Biochemist: The target is a MarR family DNA-binding transcriptional regulator from Bacillales.

Target sequence: MNEHNKNELLDIWLTLTHFQSKINDELEQALQEQFDLSLKEFYVLNFISQTEEKKLRLQQLQDMVGLSQSAISRLVGRMEAKNCGALQRHICEDDRRGVYTCITELGEKKLQKALVTFNEVLQSALLKDGLKSELQALIQKL

Starting minibinder: SLSPEDRLRAKIIAELAQFLLLVLKAEGVIDEEFARFLQEIIVKVFDRIIEYGYEELKKEVDELKRVEDPSEFAEAAEKLLEKYKEVDEKYR

Predicted complex (target, then binder):
Amino acid sequence: MNEHNKNELLDIWLTLTHFQSKINDELEQALQEQFDLSLKEFYVLNFISQTEEKKLRLQQLQDMVGLSQSAISRLVGRMEAKNCGALQRHICEDDRRGVYTCITELGEKKLQKALVTFNEVLQSALLKDGLKSELQALIQKL
Amino acid sequence: SLSPEDRLRAKIIAELAQFLLLVLKAEGVIDEEFARFLQEIIVKVFDRIIEYGYEELKKEVDELKRVEDPSEFAEAAEKLLEKYKEVDEKYR
């Protein structure tokens, strides 16, 4: 191993963080403008929709989204009240399972439209000339 | 020999490979020149992982170098990333 590995590691990490931040900002902006959804709210809809029963426990959502217990609870509550009833909380009859968050038919319809926008914006962001130039510069260090 | 430092380096470079695969899938047939450039980078990234000590991956990396079609390349590279993760778990 040569001494350049330390500088290479930092450069790669900073470049990846930069790309992800720029892409997330573009996704967030488009979802907010067209659907009144934050990026994390979009992910919640998607995670629940991918389950067979169309529901997840709050703890599962907490782990999948990477939020604190209070933050995920507040986010789901806001989605239940604000996003045309896209989500609905359901109390589990089994005491050991807790409360489920379910996606409604209206939530599914909103998700399907938002997925189109998400995929278009993601593809556009990945194809930008600035990204290509930054990758070319990174490669010279490898 | 796989030092903890080399394992960390490989992990970060594997994250780069995963991101590059996402970009390659987005390019598809839209820009063949850029897709070819991405394929060259991804191979170079895997070569670096081998240099860090993941020599068990060399056969799969050599096979990946022969794949020209971007879709077939992406599938092979995804399987290679999965094998990298399996090998890395043995060093935990």

The structures and the effect of every swap are computed predictions, not measurements.

Tell me plainly whether L16→A with L38→V helps or harms the binder.

Structural biologist: It harms predicted binding. Binder L16, on helix 1, sits against target I12, L16 and L138, while binder L38, on helix 2, only grazes target L135. The mutant has no reliable bound arrangement. Shorter side chains may leave hydrophobic space unfilled, though I can't separate the swaps.

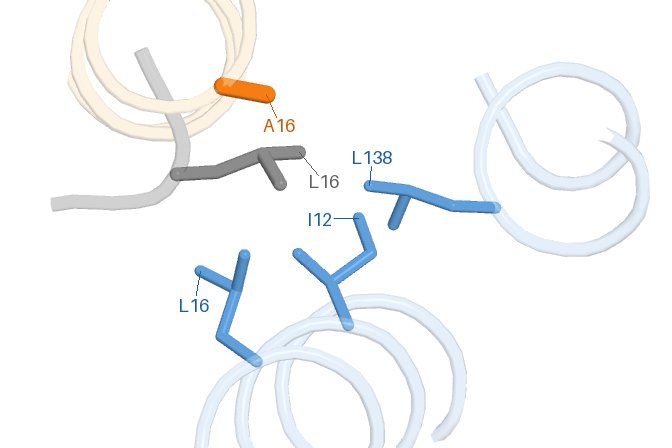
Binder L16→A, with the old side chain in gray, the new one in orange, and target I12, L16 and L138 in blue. Only one of the repeated predictions is pictured each time, with dashes for its possible hydrogen bonds; the discussion ignores those that don't recur across predictions.

Biochemist: Does A26→K with F34→W favour binding or disfavour it?

Structural biologist: Disfavours it, in the prediction. Binder A26, on helix 1, rests on target L126, and binder F34, on helix 2, on target K132. Both replacements are bulkier, so crowding is possible, but the mutant's placement is too uncertain to tell.

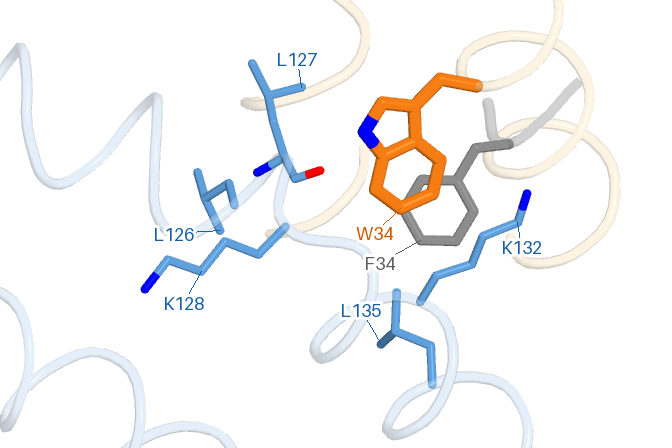
Binder F34→W, with target L126, L127, K132 and L135.

Biochemist: Does the K44→G mutant gain or lose affinity?

Structural biologist: It loses predicted affinity. Binder K44, on helix 2, has no consistent target contact in the starting design, and the mutant can't be placed reliably, so contacts don't explain this. Glycine's flexibility may destabilize the helix.

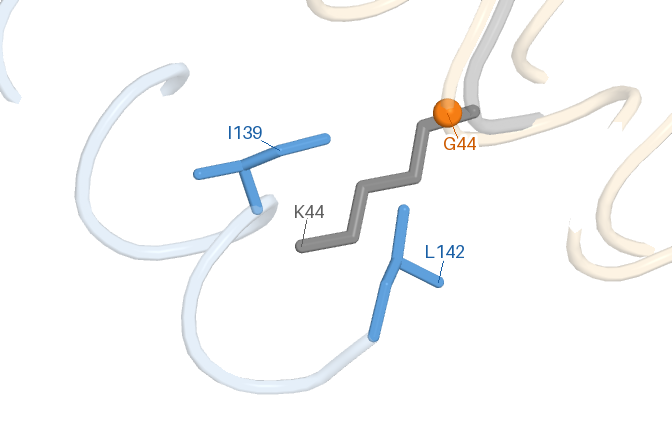
Binder K44→G, with target I139 and L142.

Biochemist: Can you tell me whether I13→F with I30→V improves or worsens binding?

Structural biologist: It greatly improves modelled binding, and both swaps carry forward in the best design so far. On helix 1, binder I13 only brushes target I12, whereas phenylalanine lies against target E8, L9 and I12. Binder loop residue 30 loses a marginal contact with target Q123, and binder R48 and E51 now reach target H4. The ring plausibly fills spare room, but neither swap is tested alone.

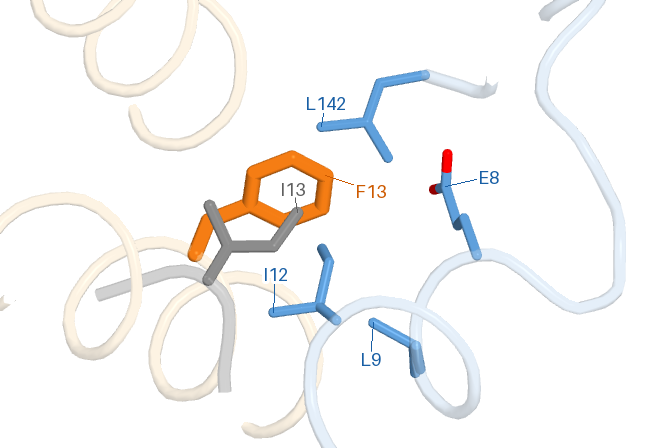
Binder I13→F, with target E8, L9, I12 and L142.

Biochemist: On that background, does F19→M with L22→M help or harm?

Structural biologist: It harms predicted binding badly. On helix 1, binder F19 nestles among target L16, F19, L126, L131 and L135, and binder L22 meets target L126. No dependable complex emerges for the mutant. Methionines are hydrophobic too, but may lack the shape this patch needs.

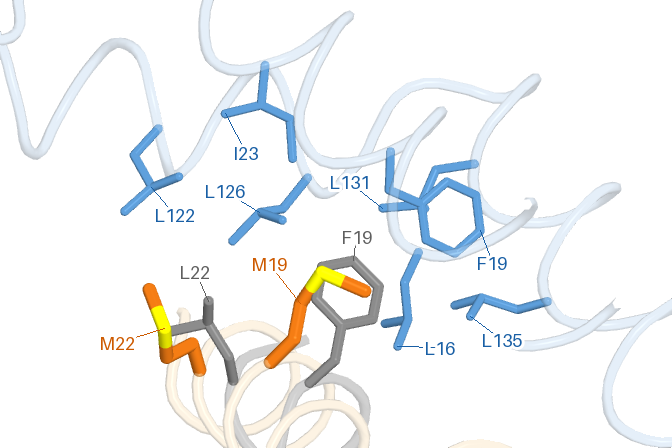
Binder F19→M and L22→M, with target L16, F19, L126, L131 and L135.

Biochemist: Is binding favoured or disfavoured by E15→W with F34→W?

Structural biologist: Strongly disfavoured, as modelled. Binder E15, on helix 1, skims target L16, and binder F34 leans on target K132. The mutant's contacts can't be trusted. F34→W has now appeared in two losing pairs, which makes it a suspect.

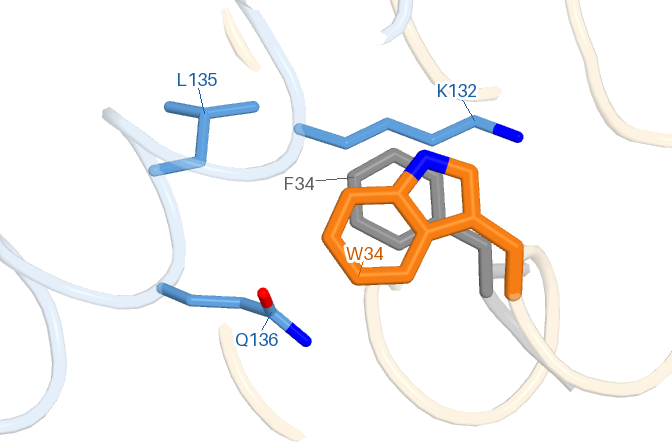
Binder F34→W, with target K132, L135 and Q136.

Biochemist: Does the mutant with only F19→I gain or lose affinity?

Structural biologist: It loses a great deal of predicted affinity. The binder gives up the ring seated among target L16, F19, L126, L131 and L135, and no longer docks convincingly. Isoleucine, like methionine, is smaller and not aromatic, which suggests that hydrophobicity alone is insufficient here.

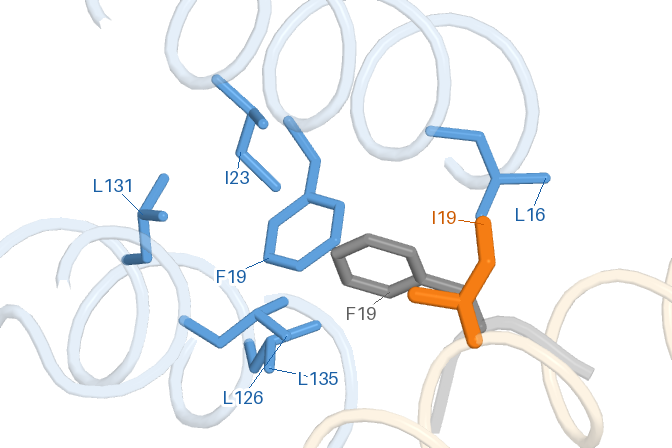
Binder F19→I, with target L16, F19, L126, L131 and L135.

Biochemist: Does I12→F improve or worsen binding?

Structural biologist: It worsens computed binding sharply. Binder I12, on helix 1, fits against target L9, I12 and W13, while the mutant finds no convincing fit. I infer that this spot accommodates a branched aliphatic side chain but has little room for a rigid ring.

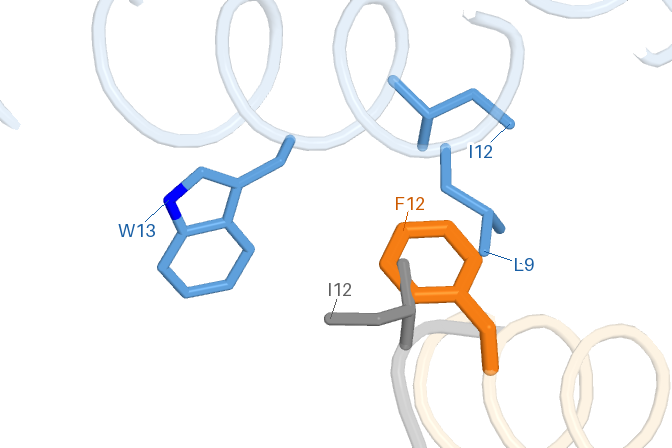
Binder I12→F, with target L9, I12 and W13.

Biochemist: Tell me whether L22→M with F34→Y helps or harms.

Structural biologist: It is predicted to harm binding. Binder residue 22 still meets target L126, and binder residue 34 still meets target K132. The losses lie elsewhere: binder F13, F19 and F37 part from target L9, L135 and I139, respectively, although binder A26 gains target L127. Either swap could be shifting the fit.

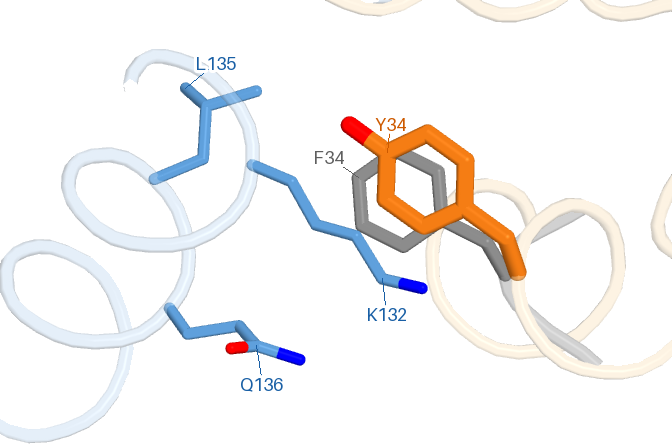
Binder F34→Y, with target K132, L135 and Q136.

Biochemist: Does F13→Y with Y52→F favour binding or disfavour it?

Structural biologist: Neither, it seems from the prediction, so they aren't kept. Binder Y13 gains a hydrogen bond to target E8 but loses target L9. On helix 2, removing the hydroxyl from binder Y52 ends its own hydrogen bond to that glutamate. One donor may simply stand in for the other.

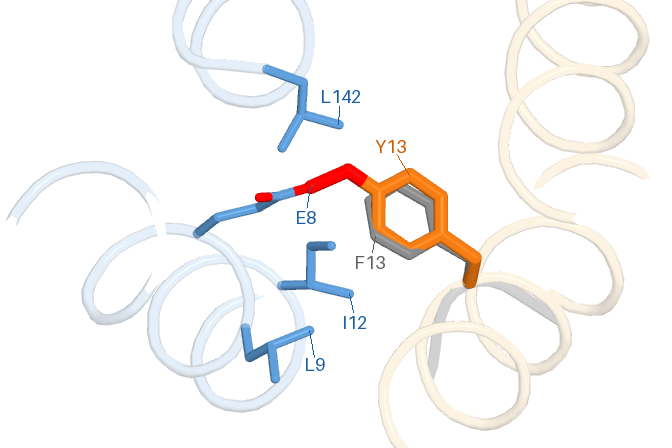
Binder F13→Y, with target E8, L9, I12 and L142.

Biochemist: Does the F37→W mutant gain or lose affinity?

Structural biologist: It gains predicted affinity and becomes the best design so far. Binder F37, on helix 2, covers target Q136 and I139. Tryptophan keeps both and reaches target L135, while binder A26 picks up target L127. The broader ring probably covers this largely hydrophobic surface better.

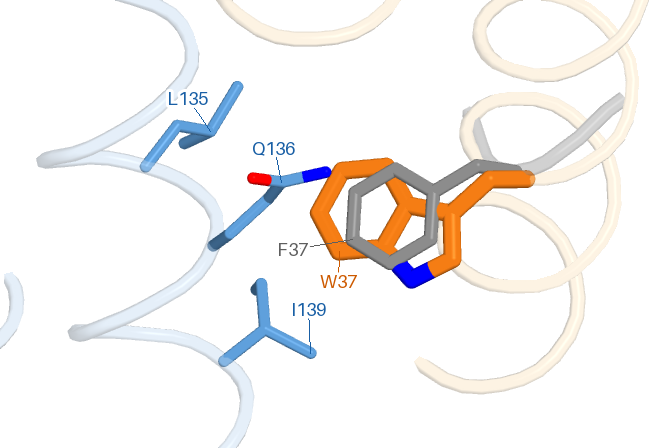
Binder F37→W, with target L135, Q136 and I139.

Biochemist: Does adding F34→Y with I41→A improve or worsen binding?

Structural biologist: It improves predicted binding, and both swaps are kept. On helix 2, binder Y34 and A41 retain their predecessors' partners, target K132 and I139. Binder F13 and L16 gain target L142 and L138, respectively, and the backbone of binder A26 hydrogen-bonds to target Q123, though binder E27 loses its salt bridge to target K132. Perhaps the small alanine lets the helices settle differently, but the credit belongs to the pair.

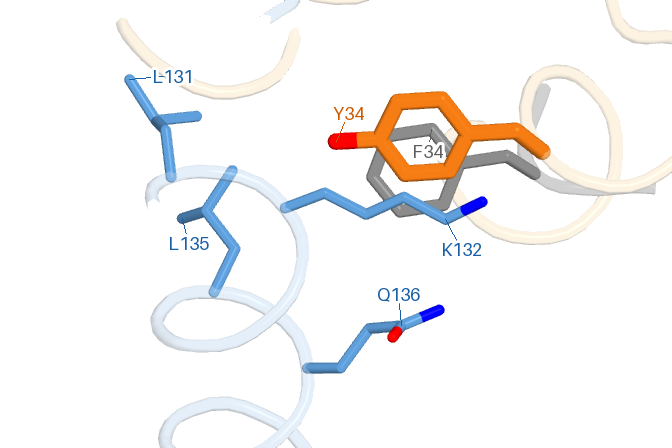
Binder F34→Y, with target L131, K132, L135 and Q136.

Biochemist: Does F13→Y with W37→N help or harm?

Structural biologist: Neither, really: predicted binding is similar, and the best design so far stands. Binder Y13 hydrogen-bonds to target E8, while binder N37 hardly reaches target Q136 and I139. Binder L20 and V23 now contact target I139 and L135, respectively. These gains may offset the missing ring, so tryptophan doesn't look indispensable.

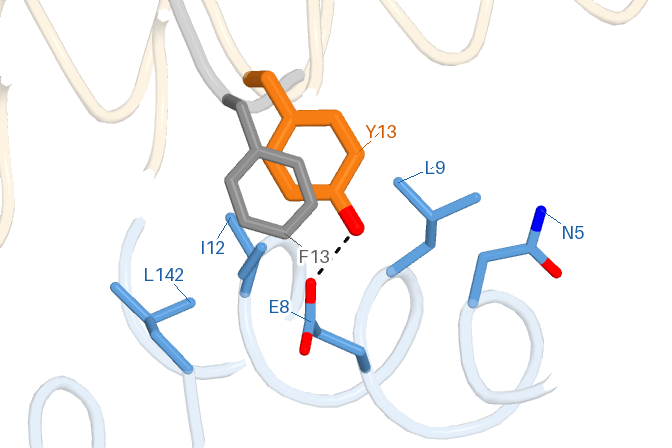
Binder F13→Y, with target N5, E8, L9, I12 and L142.

Biochemist: Does V23→Y with R48→S favour binding or disfavour it?

Structural biologist: It strongly disfavours modelled binding. On helix 1, binder V23 makes only glancing contacts, whereas tyrosine presses on target L126, L127 and L135 and hydrogen-bonds to the L126 backbone. On helix 2, serine forfeits binder R48's salt bridge to target E8 and hydrogen bond to target H4. That loss may dominate, or the tyrosine may disturb the fit, since binder I12, F13 and F19 also lose some packing.

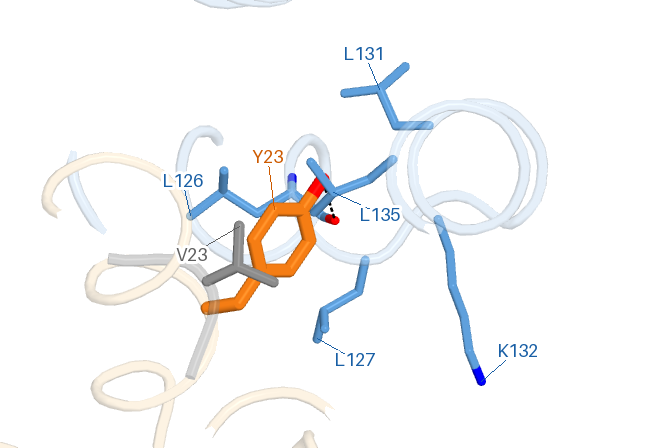
Binder V23→Y, with target L126, L127, L131 and L135.

Biochemist: Does the mutant with Y34→Q and R48→Q gain or lose affinity?

Structural biologist: It is expected to lose affinity. Binder Q34 only grazes target K132 and Q136, and binder Q48 has no lasting hold on target H4 or E8. Glutamine offers neither tyrosine's flat face nor arginine's charge, and either absence could matter.

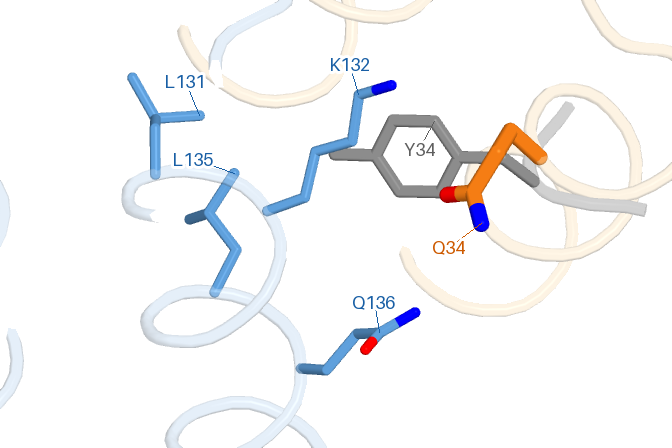
Binder Y34→Q, with target L131, K132, L135 and Q136.

Biochemist: Can you tell me whether E15→W alone improves or worsens binding?

Structural biologist: Neither; it looks neutral in the prediction and isn't kept. Where binder E15 skims target L16, tryptophan lies against target W13 and L16, yet the extra contact brings no evident benefit. This points to F34→W as the problem in their earlier pairing, although the background has changed.

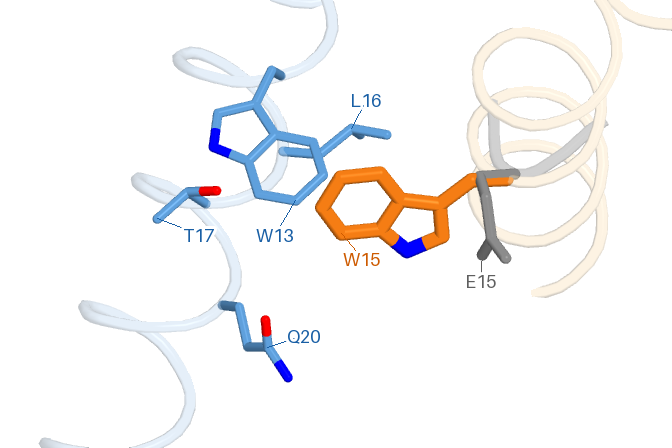
Binder E15→W, with target W13, L16, T17 and Q20.

Biochemist: Does W37→F with A41→V help or harm?

Structural biologist: It harms computed binding. Binder F37 keeps target Q136 but misses target L135 and I139. Binder V41 still meets target I139, but binder K44 loses its hydrogen bond to that residue's backbone. The result agrees with tryptophan's earlier advantage over phenylalanine, though valine's bulk may contribute.

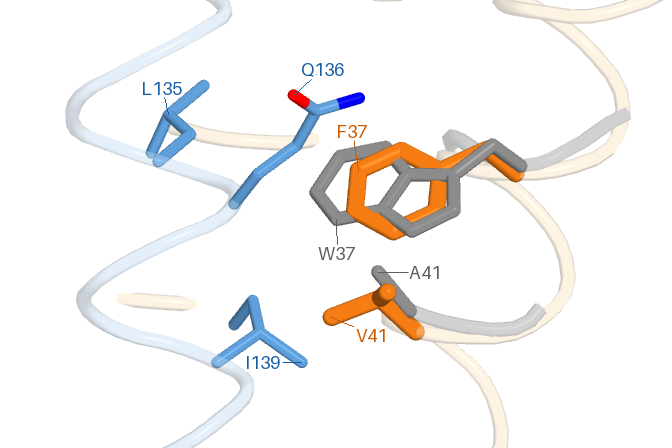
Binder W37→F and A41→V, with target L135, Q136 and I139.

Biochemist: Does R9→G favour binding or disfavour it?

Structural biologist: Neither, as modelled, so arginine stays. Binder R9, on helix 1, rests against target L9, which glycine scarcely reaches. That contact seems dispensable, perhaps because binder I12 and F13 also cover the same leucine.

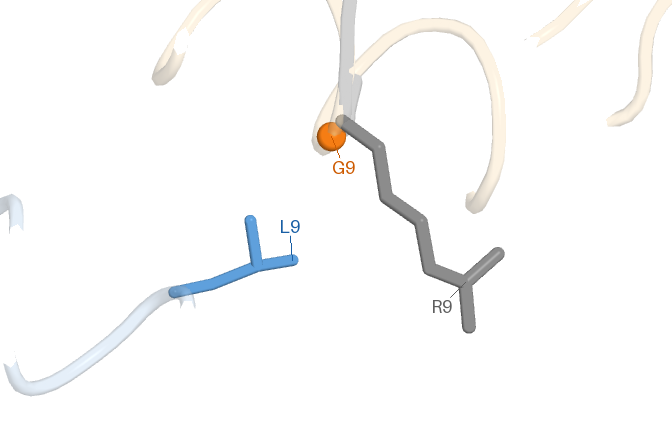
Binder R9→G, with target L9.

Biochemist: Which design is best overall?

Structural biologist: The one carrying I13→F, I30→V, F34→Y, F37→W and I41→A. It is predicted to bind far better than the start, with a confidently modelled interface.

Its sequence is: SLSPEDRLRAKIFAELAQFLLLVLKAEGVVDEEYARWLQEAIVKVFDRIIEYGYEELKKEVDELKRVEDPSEFAEAAEKLLEKYKEVDEKYR

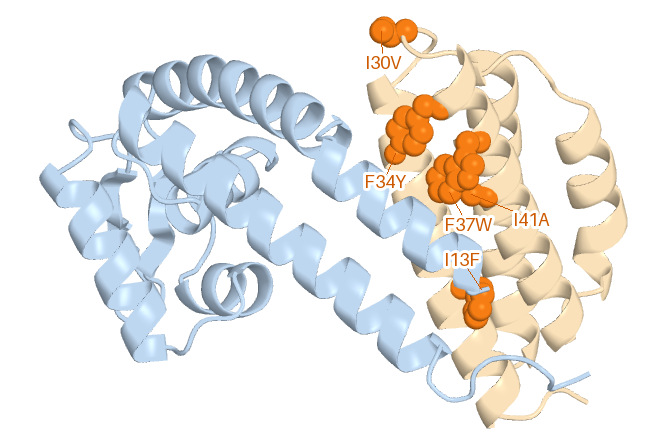
The whole final complex, with the target in pale blue, the binder in pale orange and side chains that differ from the start as orange spheres.

Biochemist: What does this target want from a binder?

Structural biologist: The predictions favour a closely fitted hydrophobic face on binder helix 1. That means isoleucine at 12 and an aromatic ring at 13 against target L9 and I12, leucine at 16, and especially phenylalanine at 19 in the cluster around target F19 and L126. Binder L22 and a small A26 extend that face over target L126.

On binder helix 2, they favour tyrosine at 34 against target K132, together with alanine at 41 against target I139. Tryptophan beats phenylalanine at 37, though asparagine is tolerated alongside binder Y13. They also favour keeping binder K44, which hydrogen-bonds to the target backbone at I139 and L142, and binder R48, which pairs with target E8 and H4.

In the binder, they argue against a ring at 12, isoleucine at 19 and glycine at 44. Evidence from paired swaps, which is less certain, also weighs against alanine at 16, methionine at 19 or 22, tryptophan at 34 and losing the arginine at 48.